# Nanobody mutations against a halobacterial ArsR-family regulator

The target was an ArsR-family transcriptional regulator from Halobacteria, possibly one domain of it.

Target sequence: MSGDSDDAELLALLEDDYAREILTATSAQPMSAERLSQHCDASDSTIYRRVDRLKDHDLIDEQTQFDPDGHHYSVYVSCLESVTVTFEDGEYRIELERRRPAEEDPADRFTRMWQDL

Starting nanobody, numbered sequentially along the chain: QVQLQESGGGLVQPGGSLRLSCAASGFTLKDAQLYWVRQAPGEGREWVSVILAFDGEPYYADSVKGRFTIARDNVKNTLYLLMDSLKSDDTAVYYCAAIRFGLLLGGKRSHWGQGTQVTVSS

Backbone model:
Amino acid sequence: MSGDSDDAELLALLEDDYAREILTATSAQPMSAERLSQHCDASDSTIYRRVDRLKDHDLIDEQTQFDPDGHHYSVYVSCLESVTVTFEDGEYRIELERRRPAEEDPADRFTRMWQDL
Amino acid sequence: QVQLQESGGGLVQPGGSLRLSCAASGFTLKDAQLYWVRQAPGEGREWVSVILAFDGEPYYADSVKGRFTIARDNVKNTLYLLMDSLKSDDTAVYYCAAIRFGLLLGGKRSHWGQGTQVTVSS
Repeated sequence: MSGDSDDAELLALLEDDYAREILTATSAQPMSAERLSQHCDASDSTIYRRVDRLKDHDLIDEQTQFDPDGHHYSVYVSCLESVTVTFEDGEYRIELERRRPAEEDPADRFTRMWQDL
Repeated sequence: QVQLQESGGGLVQPGGSLRLSCAASGFTLKDAQLYWVRQAPGEGREWVSVILAFDGEPYYADSVKGRFTIARDNVKNTLYLLMDSLKSDDTAVYYCAAIRFGLLLGGKRSHWGQGTQVTVSS
């Protein structure tokens, strides 16, 4: 097992259109799997498979919310700050910077998203 | 093609009211996170209000809470900013902005209107 194997899996995940859309949408606002399915025109199982892979890489956080009827459901929030790909010594390396969404209130999130516009 | 077009700006006295409109074409506003952003002379841009995609939960900057109301009309595909109790500090160009969600197949995710001038002066 080498870092090249983990980097290859991470590159394949970030190349996936669904994974990138999930990260982008959940950076802007918390999203349920149902909302992500609707946005991506994809099944719930398609979304959950990508969310599971994103969780395995600590790129997305799952939070519990309650609907007006008192039922709970999961929403997802991106933990990804930046991705840097470098080529050194004949090898590609991926460096990830993560943020902890629990430390960010909505106003800070909108300010961050605004700066990226 | 995606377009956002603001209107409704103008000159108003302090304490007055205005309603800004942002008509969207080329996408459904409900599927986007929507911003009103303003830029006062000589200053950077700052978000004023946000409405979340889907459920439409609204947020306001502290400087406008209780005075401004953001609203989305899904039938007309138009975003509004209702501004009450206007102050001279509210003088700025107001922009409508959108972050679109979904598989855009290489399309642009963020979009801006051209802006509408609001001037609050006695």

All structures and binding outcomes were computed, and none was measured experimentally.

## Variant 1: Gln33Ile and Phe101Gly

Binder Gln33 (CDR1) hydrogen-bonded to target Gln29 and the Ala28 backbone, while Phe101 (CDR3) lay against target Ala25, Ala28, Gln29, Met31 and His39. With both mutations made, the binder was predicted to grip far more loosely than the starting design. No reliable pose emerged. Losing the ring may have left a cavity, but neither mutation was isolated here.

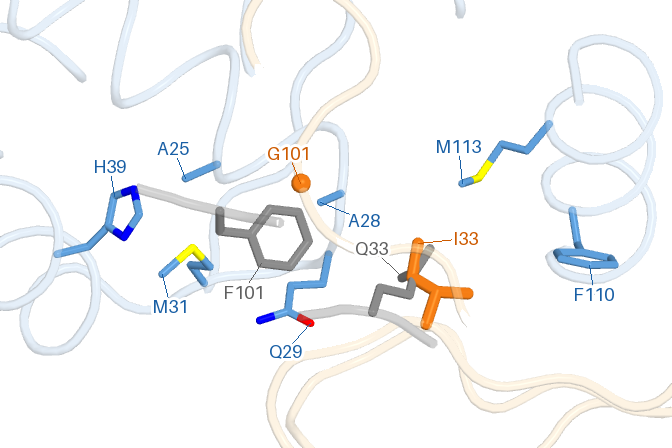
Phe101Gly and Gln33Ile, with old side chains gray, new ones orange and target residues, including Ala28, Gln29 and His39, blue. Throughout, dashed lines are the polar contacts of just the one model drawn; some don't hold up in repeat predictions, and the text doesn't count them.

## Variant 2: Phe101Tyr and Leu103Tyr

Both mutations lay in CDR3, where Phe101 covered the target's Ala25 and Ala28, and Leu103 touched its Asp17 and Tyr18. Against the starting design, this variant lost heavily on predicted affinity. The binder could not be placed confidently, so contacts offered no explanation.

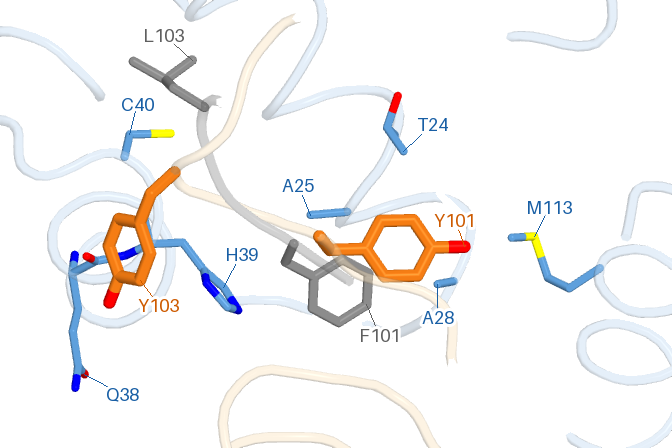
Phe101Tyr and Leu103Tyr laid onto the earlier pose, near target Ala25, Ala28 and His39.

## Variant 3: Phe54Tyr and Lys108Met

Binder Phe54 (CDR2) touched target Met31, Arg35 and His39; Lys108 (CDR3) had no steady partner. Put simply, the pair made the modelled binder stick more tightly, and this became the current lead.

Tyr54 kept those contacts, reached target Gln38 and hydrogen-bonded to His39. Met108 settled against target Ser27, Ala28 and Met113. The added hydroxyl, the uncharged chain on a largely nonpolar patch, or both could have helped.

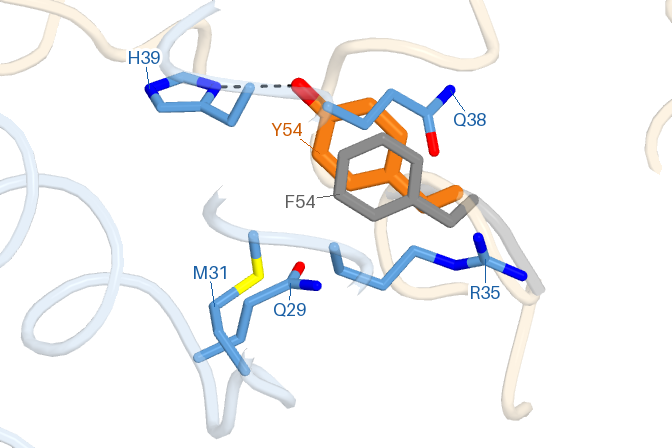
Phe54Tyr beside target Met31, Arg35, Gln38 and His39.

## Variant 4: Ser110Ala

Binder Ser110 (CDR3) rested against target Leu117. Checked in silico, Ser110Ala looked like a wash and was not kept. Alanine made no steady contact, and binder Ile99 lost target Met113, suggesting that these contacts contributed little.

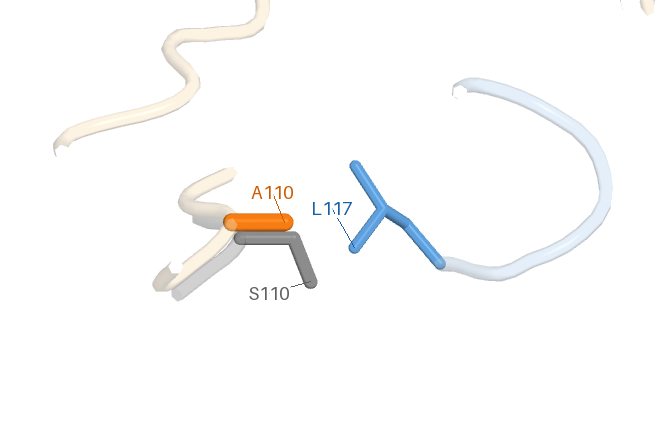
Ser110Ala beside target Leu117.

## Variant 5: Gln33Ile

In the current lead, binder Gln33 hydrogen-bonded to the target's Ala28 backbone and touched Met113. Once Gln33Ile was made, the binder was predicted to grip more tightly, and the mutation was carried forward.

Ile33 packed against target Ala28 and Gln29, where a branched nonpolar chain apparently outweighed a hydrogen bond. This pointed to Phe101Gly as the likelier problem in variant 1.

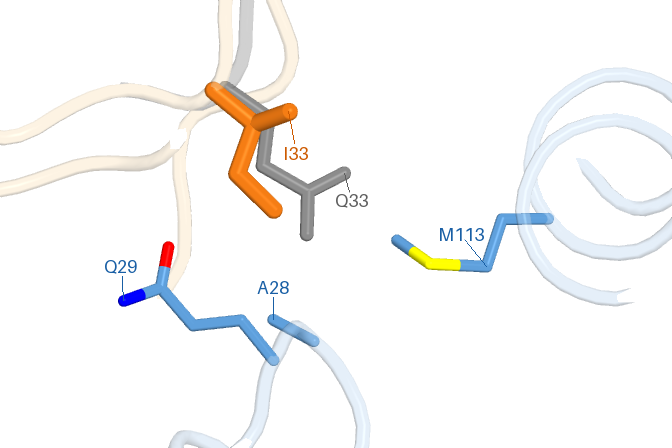
Gln33Ile beside target Ala28, Gln29 and Met113.

## Variant 6: Tyr54Gln

Binder Tyr54 spanned target Met31, Arg35, Gln38 and His39. Against the current lead, Tyr54Gln lost badly on computed affinity. Glutamine contacted only Arg35, and binder Asp55 lost its salt bridge to that residue. A flexible amide probably could not replace the ring's broad surface.

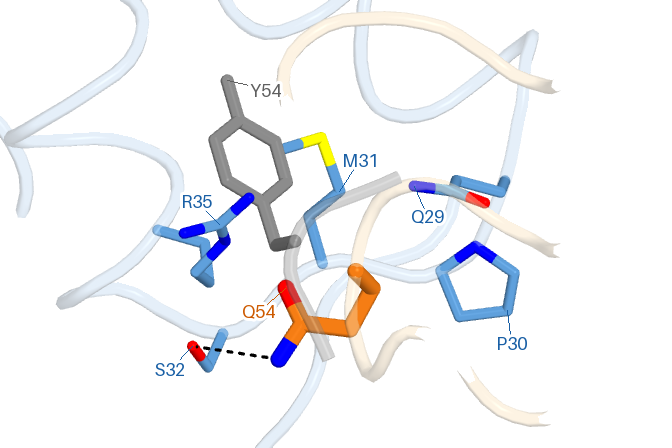
Tyr54Gln near target Met31 and Arg35, with the old binder laid onto the new pose.

## Variant 7: Tyr59Trp and Phe101Ala

Binder Tyr59 (CDR2) touched target Pro106 and Phe110, while Phe101 covered target Ala25, Ala28 and His39. Together, the mutations made the modelled binder stick far less tightly.

Trp59 kept the same partners, but Ala101 reached only target Thr24, and the binder's Asp55 salt bridge disappeared. The missing ring at 101 seemed the likelier cause, though it was not isolated.

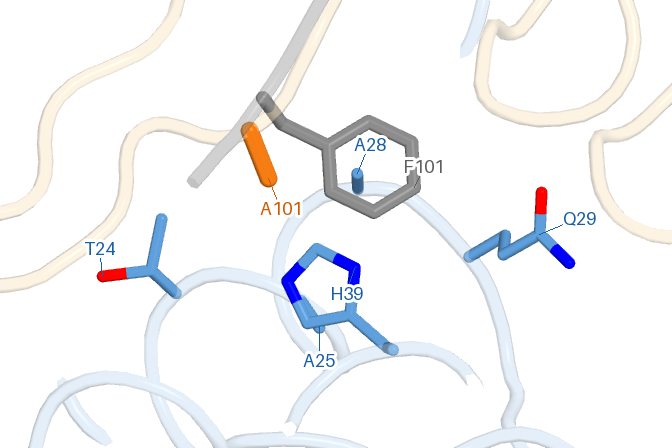
Phe101Ala beside target Thr24, Ala25, Ala28 and His39.

## Variant 8: Tyr35Glu and Leu52Ile

Binder Tyr35 (CDR1) lay against target Phe110 and Trp114, hydrogen-bonding to the former's backbone. Leu52 (CDR2) touched target Gln29 and Phe110. In silico, the pair looked like a major downgrade. No dependable pose was found; burying a charged glutamate against aromatic rings was one plausible cost.

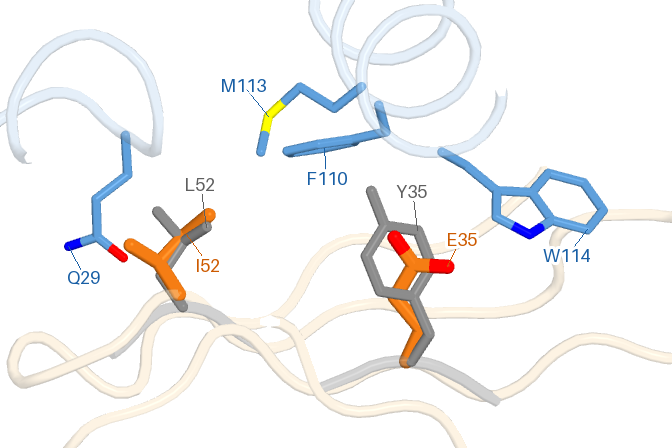
Tyr35Glu and Leu52Ile laid onto the earlier pose, near target Gln29, Phe110 and Trp114.

## Variant 9: Tyr35Phe, Leu52Tyr and Leu103Ile

Binder Tyr35 and Leu52 both bordered target Phe110, and Leu103 by now touched target Asp17, Arg20 and Glu21. With these mutations, the binder was predicted to grip more tightly, and all three entered the current lead.

Phe35 gave up its hydrogen bond but added target Leu117 to Phe110 and Trp114. Tyr52 hydrogen-bonded to the target backbone at Pro106 and Phe110, while Ile103 kept leucine's contacts. A plain ring probably suited the hydrophobic patch, and a hydroxyl the accessible backbone, but the credit could not be divided.

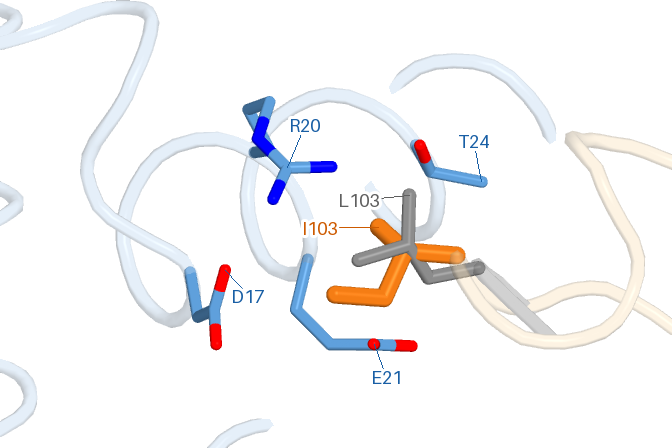
Leu103Ile beside target Asp17, Arg20 and Glu21.

## Variant 10: Phe35Tyr, Tyr52Phe and Ala53Val

Binder Phe35 reached target Leu117, Tyr52 bonded to the target backbone, and the Ala53 backbone (CDR2) bonded to target Gln29. This variant fell far behind the current lead on predicted affinity.

Tyr35 lost Leu117 and Phe52 lost the hydrogen bonds, whereas Val53 kept its bond. Hydroxyl placement seemed to matter, although valine's bulk could also have hurt.

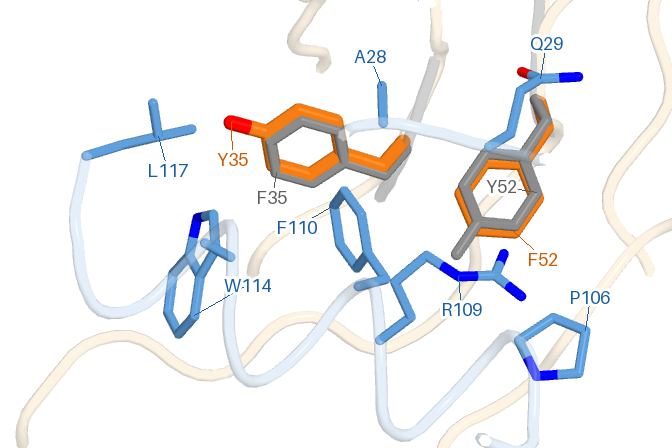
Tyr52Phe and Phe35Tyr near target Pro106, Phe110, Trp114 and Leu117.

## Variant 11: Tyr59His

Binder Tyr59 touched only target Pro106 in the current lead. Put simply, Tyr59His made the binder stick far less tightly in the prediction.

His59 still touched Pro106, so its own contacts did not explain the loss. Binder Tyr54, however, moved from target Met31 and Arg35 to Gln29 and Pro30, suggesting that Tyr59 helped position CDR2.

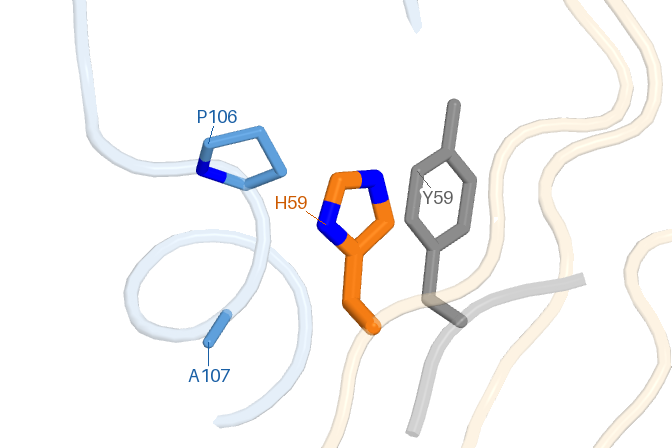
Tyr59His beside target Pro106 and Ala107.

## Variant 12: Tyr52Trp, Tyr59Ile and Ile103Arg

Binder Tyr52 and Tyr59 both met target Pro106, and Ile103 lay along target Asp17, Arg20 and Glu21. Checked computationally, the combination looked like a large downgrade.

Trp52 lacked tyrosine's hydrogen bonds, and Ile59 touched target Pro106 and Ala107. Arg103 formed a salt bridge with target Glu21 and reached Cys40, but left Asp17 and Arg20. The new charge pair apparently could not offset the combined losses.

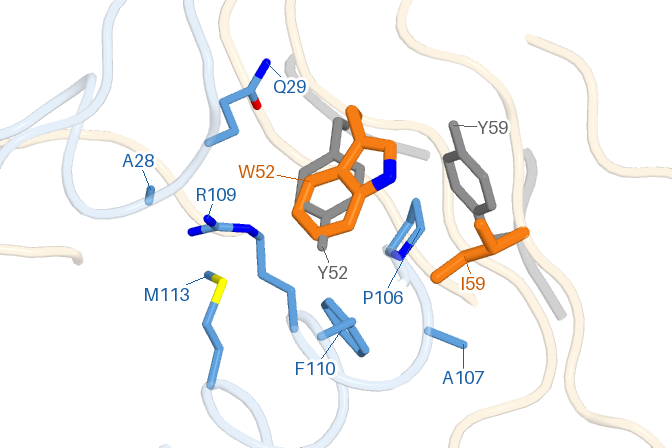
Tyr52Trp and Tyr59Ile near target Gln29, Pro106, Ala107 and Phe110.

## Variant 13: Tyr59His and Gly102Ser

Binder Tyr59 rested on target Pro106, while Gly102 (CDR3) only grazed target Glu21, Thr24 and His39. Once both were replaced, the predicted grip was far looser than the current lead's.

Ser102 merely brushed Glu21. Binder Tyr54 again left target Met31 and Arg35, and also lost its His39 hydrogen bond. Tyr59His alone could have accounted for the result.

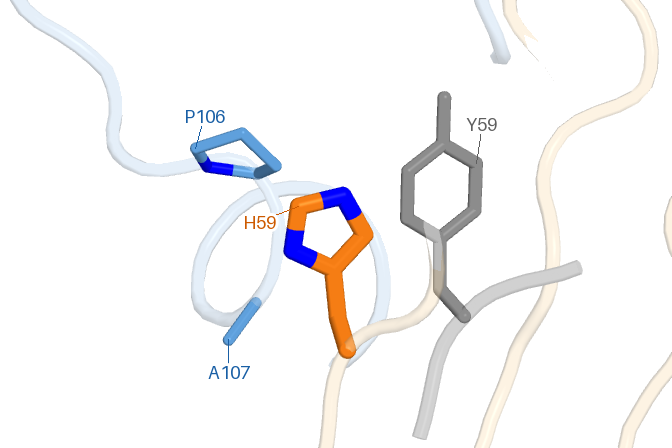
Tyr59His with target Pro106 and Ala107.

## Variant 14: Phe35Tyr, Tyr52Leu and Ala53Pro

Binder Phe35 sat on the target's hydrophobic patch, while Tyr52 and Ala53 supplied hydrogen bonds. Against the current lead, this variant lost heavily on modelled affinity.

Tyr35 regained its bond to target Phe110 but lost Leu117, and Leu52 made no hydrogen bonds. Pro53, which lacks a backbone NH, no longer bonded to target Gln29. Any of these losses may have contributed.

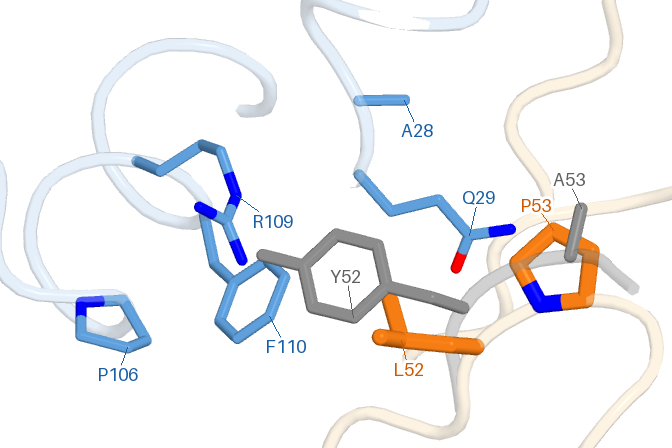
Tyr52Leu and Ala53Pro near target Gln29, Pro106 and Phe110.

## Variant 15: Phe35Tyr, Asp55Ala and Phe101Arg

Binder Phe35 touched target Phe110, Trp114 and Leu117; Asp55 (CDR2) paired with target Arg35; and Phe101 covered target Ala25, Ala28 and His39. The mutations made the modelled binder stick much less tightly. The pose was unresolved, but removing a salt bridge and putting charge against alanines were plausible penalties.

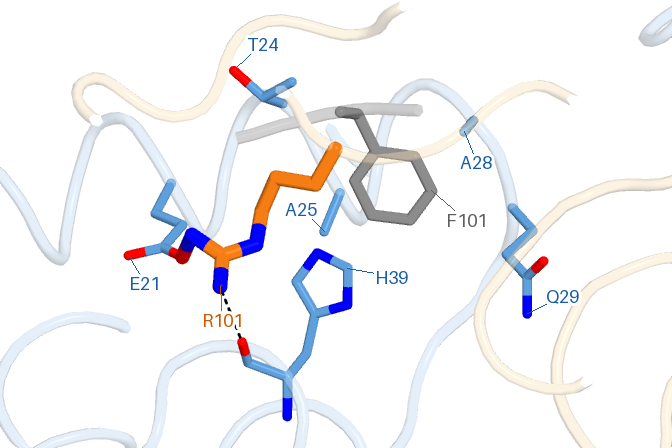
Phe101Arg near target Ala25, Ala28 and His39.

## Variant 16: Phe35Val, Tyr54Leu and Ile103Lys

Binder Phe35 covered the hydrophobic patch, Tyr54 spanned target Met31, Arg35 and His39, and Ile103 met target Asp17, Arg20 and Glu21. In silico, this looked like a steep downgrade.

Val35 retained only target Phe110 and Leu54 only Arg35, while Lys103 formed a salt bridge with target Asp41. Lost aromatic packing probably outweighed that gain.

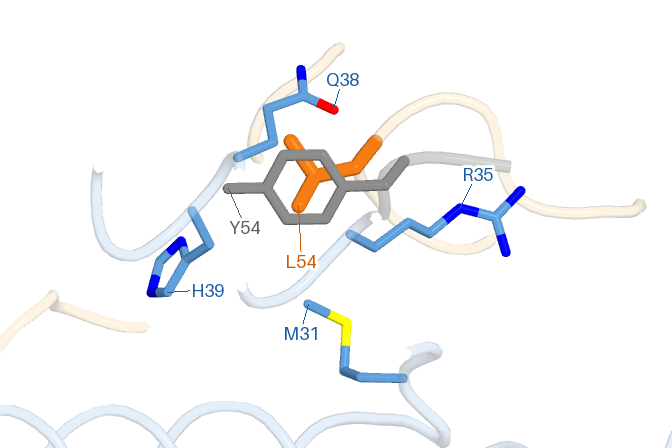
Tyr54Leu near target Met31, Arg35 and His39.

## The resulting design and what this target wants

Variant 9 was the best overall and was predicted to bind far better than the start. It carried Gln33Ile, Tyr35Phe, Leu52Tyr, Phe54Tyr, Leu103Ile and Lys108Met.

Final sequence: QVQLQESGGGLVQPGGSLRLSCAASGFTLKDAILFWVRQAPGEGREWVSVIYAYDGEPYYADSVKGRFTIARDNVKNTLYLLMDSLKSDDTAVYYCAAIRFGILLGGMRSHWGQGTQVTVSS

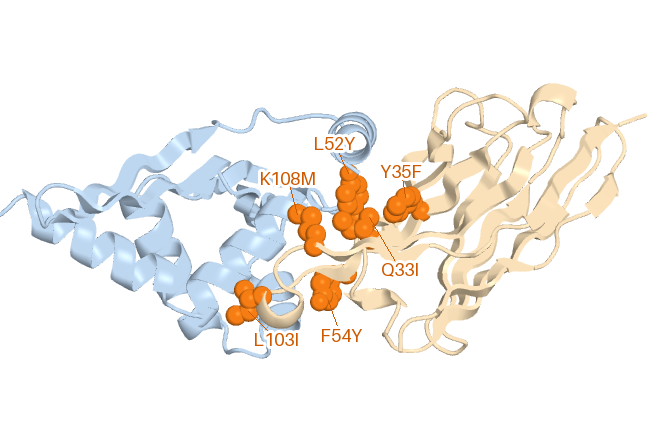
The whole final complex, with the target pale blue, the binder pale orange and side chains that differ from the start as orange spheres.

The predictions favored nonpolar cover for two target surfaces. Binder Phe35, supported by unchanged Val37, Trp47, Val50 and Ile99, covered the target's Phe110, Met113, Trp114 and Leu117. Binder Ile33, Phe101 and Met108 gathered around target Ala28.

They also favored tyrosines in CDR2: Tyr52 bonding to the target backbone, Tyr54 reaching target His39, and Tyr59 resting on target Pro106. Binder Asp55 paired with target Arg35. Single mutations supported Ile33, Tyr54 and Tyr59, whereas the other preferences rested on combined mutations or contacts alone.

The predictions argued against replacing Phe101, giving up the rings at binder positions 35, 52, 54 or 59, or expecting a new salt bridge from position 103 to repay lost packing.